Interviewer: What is the target?

Designer: Alba, a DNA/RNA-binding protein from a Thermoplasmata archaeon.

Interviewer: The target sequence is MTPRGGDDRPEIAYRETPTGHPIVFIGQKPTMTYVFQLVAQLHSGAGAVIVKARGNAIGKAVDVVEVVRRRLLQGQVTIGPISIDTERLTNRDGRDANVSSITISVARTASEPAPPAPPK

The starting binder is a nanobody, numbered sequentially along its chain: QVQLVESGGGPVEAGGSLRLSCAASGRITDDYAFAWFRQAPGKEREFLSVLILKYDVASIADSVKGRFTMSRDPAKITVYLQMNGLKPEDTAVYYCAAMDLDSDDDSDDPDDDLDWGQGTQVTVSS

Predicted complex (target, then binder):
Amino acid sequence: MTPRGGDDRPEIAYRETPTGHPIVFIGQKPTMTYVFQLVAQLHSGAGAVIVKARGNAIGKAVDVVEVVRRRLLQGQVTIGPISIDTERLTNRDGRDANVSSITISVARTASEPAPPAPPK
Amino acid sequence: QVQLVESGGGPVEAGGSLRLSCAASGRITDDYAFAWFRQAPGKEREFLSVLILKYDVASIADSVKGRFTMSRDPAKITVYLQMNGLKPEDTAVYYCAAMDLDSDDDSDDPDDDLDWGQGTQVTVSS
């Protein structure tokens, strides 16, 4: 998929952290898209997932994490650590911009048994 | 937009089993997720399970883990909720919901991101 399409946000490479935890990058899709992705990642053998967002997606990142914690996986996840930063990114028009970012760690609690077999 | 029709509900004795079906129609791609929710009288809608089609792996809420299993028919757009060891507290209207995970439509209420079926009643007698 080429990045030249109708997405007006800069993209960064998604990758797991050095500890192997997956990263969910919050973009312009509906809140429930990221909610279901986060739940699936937490249950597919990942004990922790990193949620990351920039700029105007930061509010949505908080909403996603809170929907998972309060409505889907009550008592089954712990929020934190949380960090904020400034990232220097190149816009669609080729200019550099400083963009605020948030990183939220979401981990399954010790009271939740691990999911069974890994995905097919 | 997809249309969802739940079936398989009804009365059942405690300890019994039911299998709910959700038949889906419309434009459905591998980017779709399907979910089961339930709503008991006077309570908020409760998440039970989600299955993302392209990964073919279900996640189950802790409250029903070990008793409920979500699955799909790979040959058709039908998802299932197998419910075993049913208890009176499982009495509720059960809803199938679906969304395109690649959609650009976002709403203030996350429930509005989903297409919902009409629900099927499950009544568990003691």
């Amino acid at each position: 998929m080429t990045p030249r399409g109708g997405d007006d946000r800069p993209e960064i490479a998604y990758r797991e952290t050095p500890t192997g935890h997956p990263i969910v990058f919050i973009g312009q899709k509906p809140t429930m898209t990221y909610v279901f992705q986060l739940v699936a990642q937490l249950h597919s053998g990942a004990g922790a997932v990193i949620v990351k967002a920039r700029g105007n997606a930061i509010g949505k990142a908080v909403d996603v994490v809170e929907v998972v914690r309060r409505r889907l996986l009550q008592g089954q996840v712990t929020i934190g650590p949380i960090s904020i930063d400034t990232e220097r990114l190149t816009n669609r028009d080729g200019r550099d911009a400083n963009v605020s970012s948030i990183t939220i760690s979401v981990a399954r609690t010790a009271s939740e048994p691990a999911p069974p077999a890994p995905p097919k | 937009q997809v249309q969802l029709v739940e079936s398989g509900g009804g009365p059942v004795e405690a300890g019994g089993s039911l299998r709910l079906s959700c038949a889906a129609s419309g434009r459905i791609t591998d980017d779709y997720a399907f979910a089961w929710f339930r709503q008991a009288p006077g309570k908020e809608r409760e998440f039970l399970s989600v299955l993302i089609l392209k990964y073919d792996v279900a996640s189950i809420a802790d409250s029903v883990k070990g008793r409920f299993t979500m699955s799909r028919d790979p040959a058709k757009i039908t998802v299932y909720l197998q419910m075993n060891g049913l208890k009176p507290e499982d009495t509720a209207v059960y809803y199938c919901a679906a969304m395109d995970l690649d959609s650009d439509d976002d709403s203030d209420d996350p429930d509005d991101d989903l297409d919902w079926g009409q629900g099927t009643q499950v009544t568990v007698s003691s």

Where is the site?

Designer: It is mostly helical, including the target's Met32, Thr33, Phe36, Ala40, His43 and Arg71, with Lys29 and Pro30 in an adjoining loop. All structures and binding outcomes here come from computation rather than measurement.

Interviewer: The starting design is the reference, and each trial mutates the best binder so far. What about Leu114Arg, in CDR3?

Designer: Leu114 rests against the target's Phe36. Predicted affinity falls sharply, and no reliable binding pose emerges. A charged side chain is probably a poor substitute for a hydrophobic one beside that ring.

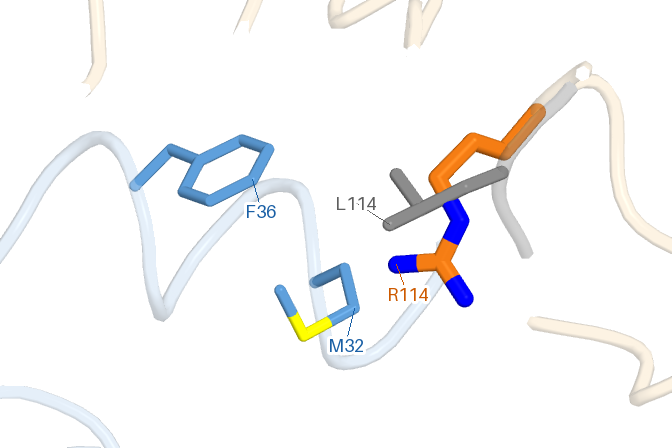
Leu114Arg near the target's Met32 and Phe36, with the old side chain gray, the new one orange and target residues blue. The close-ups each come from a single predicted structure, whose polar contacts are dashed; some don't hold up in repeat predictions, and the text doesn't count them.

Interviewer: What does Val57Ile do in CDR2?

Designer: Val57 has no consistent contact with the target. Predicted affinity is essentially unchanged, so the reference stays. Isoleucine finds no lasting partner either. The pose shifts, and framework Lys65 moves away from the target's like-charged Arg108, without evident benefit.

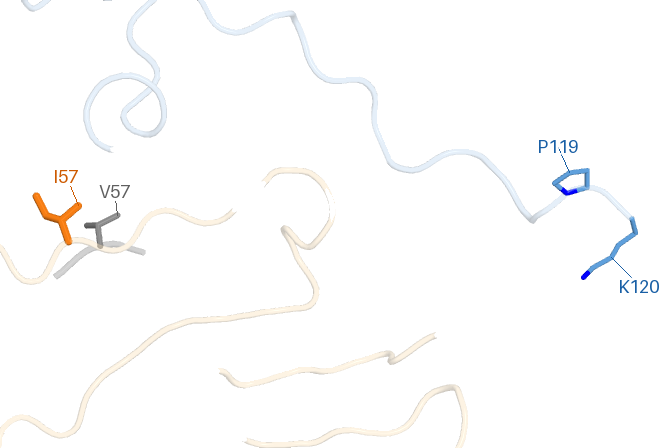
Val57Ile with the target's Pro119 and Lys120.

Interviewer: And Pro110Ile + Asp113Arg, both in CDR3?

Designer: Both original residues touch the target's Met32, and Asp113 also contacts Pro30 and hydrogen-bonds to the Met32 backbone. The pair is predicted to destabilize the complex severely, leaving no dependable pose. Losing proline's rigidity or aspartate's hydrogen bond could be responsible, but the effects can't be separated.

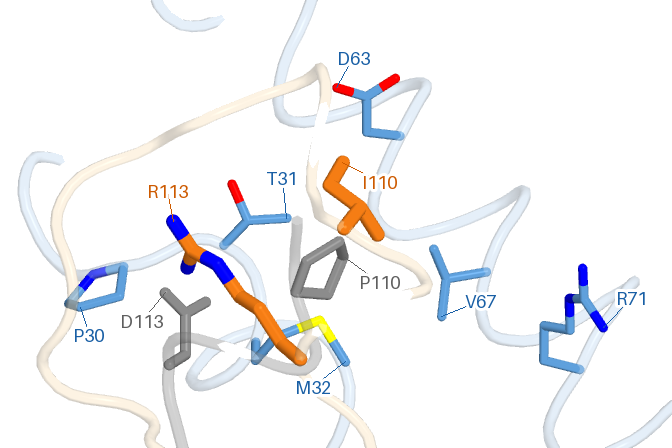
Pro110Ile + Asp113Arg with the target's Pro30, Thr31, Met32, Asp63, Val67 and Arg71.

Interviewer: How does Val50Ile fare?

Designer: Val50, in CDR2, sits against the target's Phe36. Predicted affinity drops steeply, and the binder can't be placed with confidence. Isoleucine adds only one carbon, which suggests there is very little spare room here.

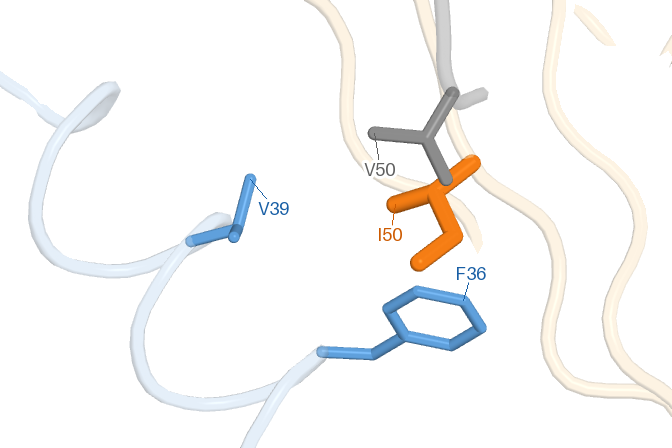
Val50Ile beside the target's Phe36 and Val39.

Interviewer: What happens with Tyr55Asn?

Designer: Tyr55 is a CDR2 residue with no regular target contact. The mutation is predicted to stabilize the complex, and this becomes the reference. Asn55 makes no regular contact either, though the binder's Leu114 now also reaches the target's Met32. Any benefit seems indirect, and the contacts don't reveal how it arises.

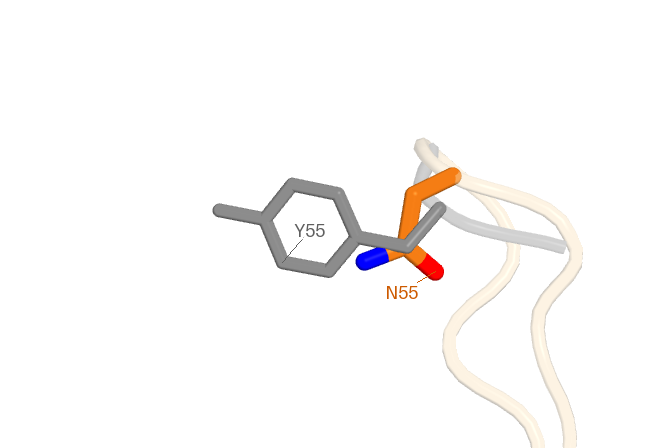
Tyr55Asn, with no target residue near enough to draw.

Interviewer: With Asn55 in place, what about Leu114Pro?

Designer: Leu114 lies against the target's Met32 and Phe36. Predicted affinity falls a long way. The binder adopts a different pose, with proline touching Thr33 and Phe36 but not Met32. Proline is shorter and restricts the backbone, so it probably can't fill leucine's space.

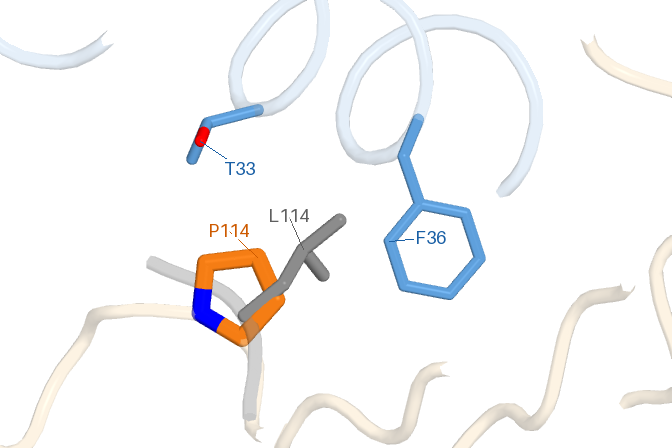
Leu114Pro with the target's Thr33 and Phe36.

Interviewer: And Pro110Asn?

Designer: Pro110 contacts the target's Met32. This mutation is predicted to destabilize the complex greatly. Asparagine hydrogen-bonds to the target's Thr31 and touches Val67, but leaves Met32. Elsewhere, the binder's Phe47 loses the target's Leu73, and its Met99 loses Phe36. Proline may hold CDR3 in a shape that supports the wider interface, which a new hydrogen bond doesn't make up for.

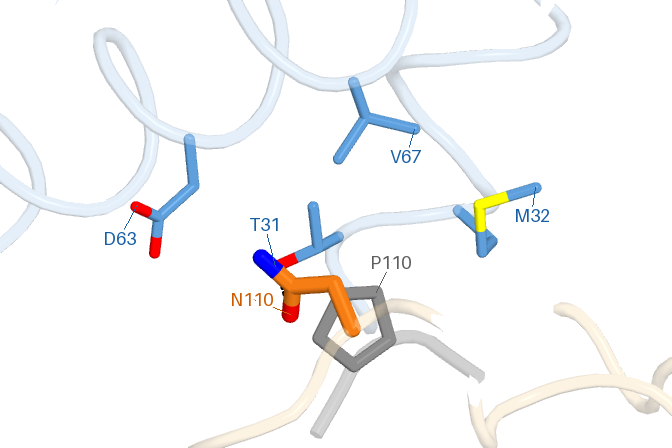
Pro110Asn among the target's Thr31, Met32, Asp63 and Val67.

Interviewer: What comes of Ile52Leu + Met99Asn?

Designer: Ile52, in CDR2, only grazes the target's Phe36 and Ala40, while Met99, in CDR3, lies against Pro30, Met32, Thr33 and Phe36. Together the mutations bring a large fall in predicted affinity. Leu52 just brushes Ala40, and Asn99 keeps only faint contact with Met32, Thr33 and Phe36. The binder's Ser59 gains a hydrogen bond to the target's His43, but Asp113 loses its bond to the Met32 backbone. A short polar residue on that largely hydrophobic patch is a plausible cause, though neither mutation is isolated.

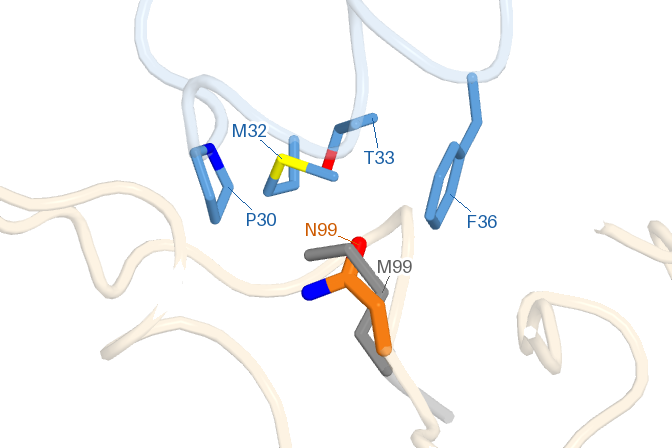
Met99Asn with the target's Pro30, Met32, Thr33 and Phe36.

Interviewer: What about Ile52Val by itself?

Designer: Again we start from isoleucine's light contact with the target's Phe36 and Ala40. Predicted affinity falls. Valine settles against Ala40 in a shifted pose, while the binder's Asp113 loses its hydrogen bond to the target's Met32 and Leu114 slips off that same residue. The smaller side chain may reach the helix only at the expense of CDR3's fit.

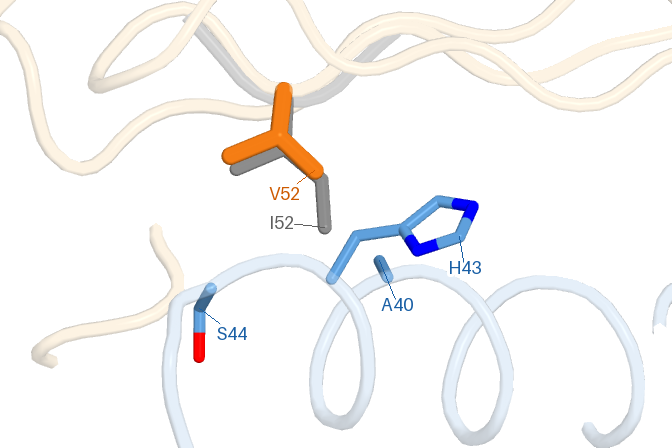
Ile52Val near the target's Ala40, His43 and Ser44.

Interviewer: How does Leu101Ile + Leu114Val turn out?

Designer: Leu101, in CDR3, touches the target's Thr33 and Phe36, and its backbone hydrogen-bonds to Thr33. Leu114 covers Met32 and Phe36. The pair is predicted to destabilize the complex heavily, and no trustworthy pose results. Both replacements branch next to the backbone, which may spoil the fit around Phe36, but this trial can't assign the effect to either.

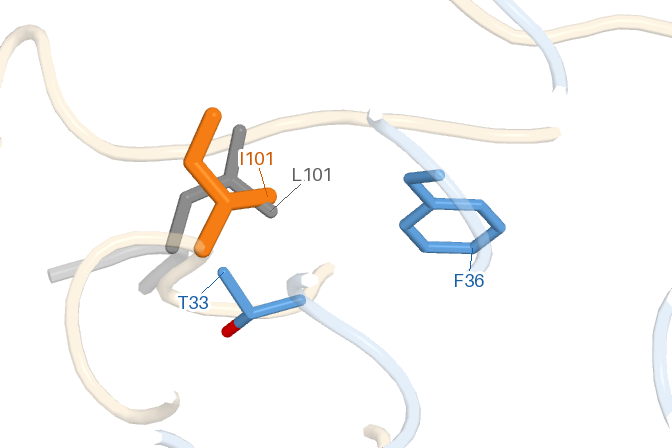
Leu101Ile beside the target's Thr33 and Phe36.

Interviewer: And Met99Ile?

Designer: Met99 spans the target's Pro30, Met32, Thr33 and Phe36. Predicted affinity rises, so Ile99 joins Asn55 in the reference. Isoleucine gives up Thr33 but keeps the hydrophobic partners. Being less flexible than methionine, it may cost less to fix in place on binding.

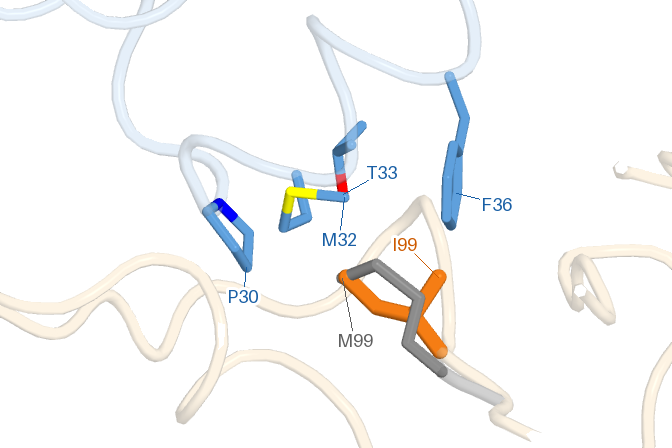
Met99Ile with the target's Pro30, Met32, Thr33 and Phe36.

Interviewer: What does Ala35Ile do to that reference?

Designer: Ala35, in CDR1, touches the target's Phe36. The complex is predicted to be far less stable. Isoleucine still meets Phe36, and the binder's Asp102 gains a backbone hydrogen bond to the target's Lys29. However, CDR3 loses Ile99's contact with Pro30, Pro110's with Thr31, and Asp113's hydrogen bond to Met32. The added bulk probably pushes the surfaces out of register.

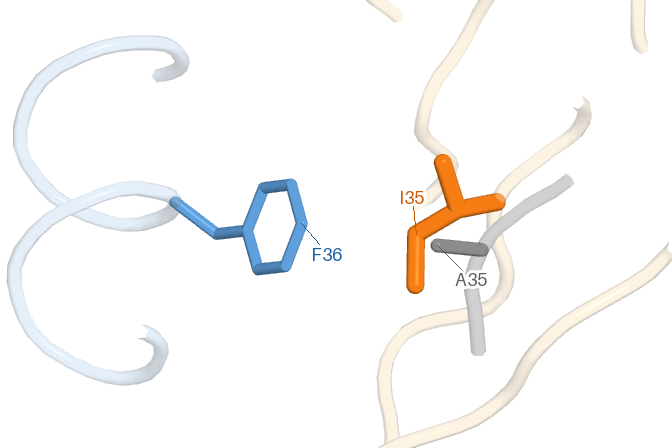
Ala35Ile next to the target's Phe36.

Interviewer: What about Leu114Val alone?

Designer: Leu114 bridges the target's Met32 and Phe36. Shortening it makes predicted affinity plunge. Valine keeps only Met32, and the pose shifts. The binder's Ile99 and Ser103 come off the target's Pro30, and Leu101 loses its hydrogen bond to Thr33. Hydrophobicity alone appears insufficient without leucine's reach. This mutation might therefore account for the earlier result with Leu101Ile, although the reference differs.

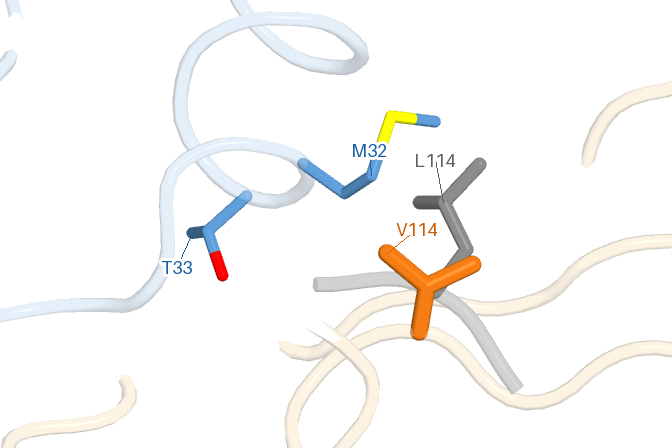
Leu114Val near the target's Met32 and Thr33.

Interviewer: And Ser59His + Leu114Gly?

Designer: Ser59, in CDR2, touches the target's His43, and Leu114 has its Met32 and Phe36 contacts. This combination is predicted to destabilize the complex drastically. In a different pose, His59 meets the target's His43 and Leu73, while Gly114 has no stable contact. Losing leucine is the likelier cause, given the other substitutions there, but histidine's own effect is unknown.

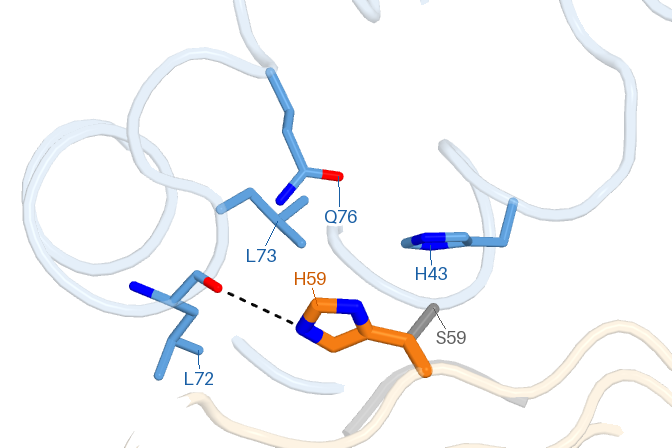
Ser59His with the target's His43, Leu72, Leu73 and Gln76.

Interviewer: What happens with Asp111Asn?

Designer: Asp111, in CDR3, forms a salt bridge with the target's Arg71. Predicted affinity holds about level, and the reference keeps aspartate. Asparagine loses the bridge and gains no steady contact. The ion pair apparently contributes little, perhaps because water competes well for both charges.

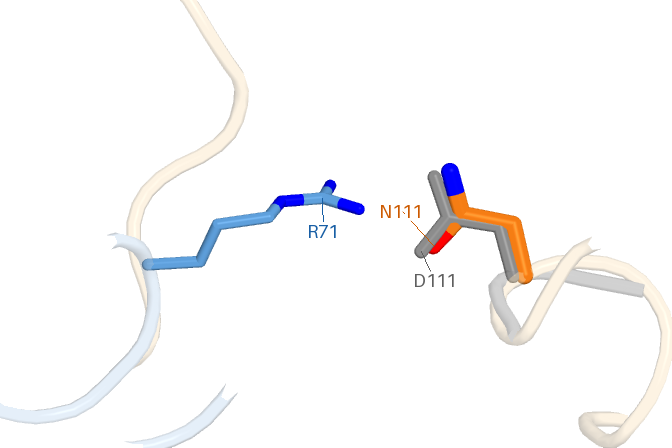
Asp111Asn near the target's Arg71.

Interviewer: How about Ile52Phe + Ser59Val?

Designer: Ile52 skims the target's Phe36 and Ala40, and Ser59 sits against His43. The pair is predicted to stabilize the complex and becomes the reference. Phe52 makes fuller contact with Phe36 and Ala40, Val59 touches both Ala40 and His43, and framework Phe47 now reaches Phe36 too. Better hydrophobic coverage of the helix is the likely reason, though neither mutation can be credited alone.

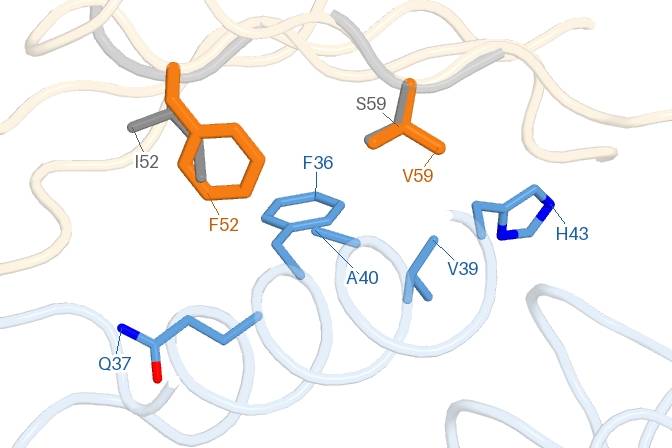
Ile52Phe + Ser59Val with the target's Phe36, Gln37, Val39, Ala40 and His43.

Interviewer: Which design is best overall?

Designer: The one carrying Ile52Phe + Tyr55Asn + Ser59Val + Met99Ile. Its predicted affinity is far above the starting design's, and its interface is modelled with confidence. Its sequence is QVQLVESGGGPVEAGGSLRLSCAASGRITDDYAFAWFRQAPGKEREFLSVLFLKNDVAVIADSVKGRFTMSRDPAKITVYLQMNGLKPEDTAVYYCAAIDLDSDDDSDDPDDDLDWGQGTQVTVSS

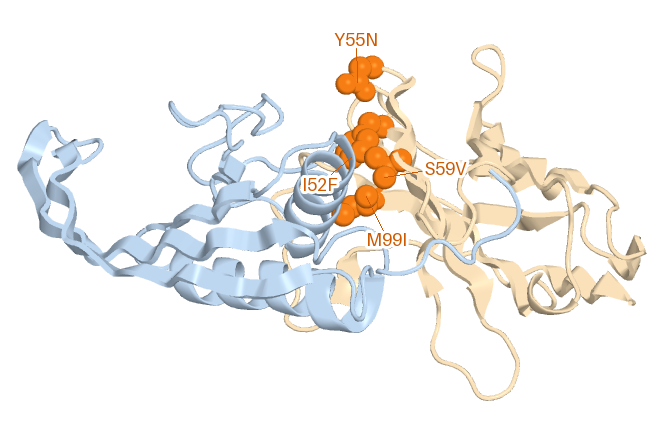
The whole final complex, with the target pale blue, the binder pale orange and side chains that differ from the start as orange spheres.

Interviewer: So what does this target want from a binder?

Designer: The predictions favor a closely fitted hydrophobic pocket around the target's Phe36. On the binder, that means small Ala35 and Val50, compact Ile99, and Leu114 reaching both Phe36 and Met32. Phe52 and Val59, favored as a pair, extend the coverage toward the target's Ala40 and His43, alongside framework Phe47.

They also favor preserving the shape of CDR3, with Pro110 against the target's Met32 and with Leu101 and Asp113 hydrogen-bonding to Thr33 and the Met32 backbone, although those two are never mutated alone. Away from the contacts, asparagine is preferred to tyrosine at binder position 55. Asp111's salt bridge looks dispensable, while those from the binder's Asp62, Asp102 and Asp106 to the target's Arg108, Lys29 and Lys60 remain untested.

The predictions argue against extra bulk at binder positions 35 and 50, a smaller side chain at 52, asparagine at 110 and possibly 99, and anything shorter or charged at 114.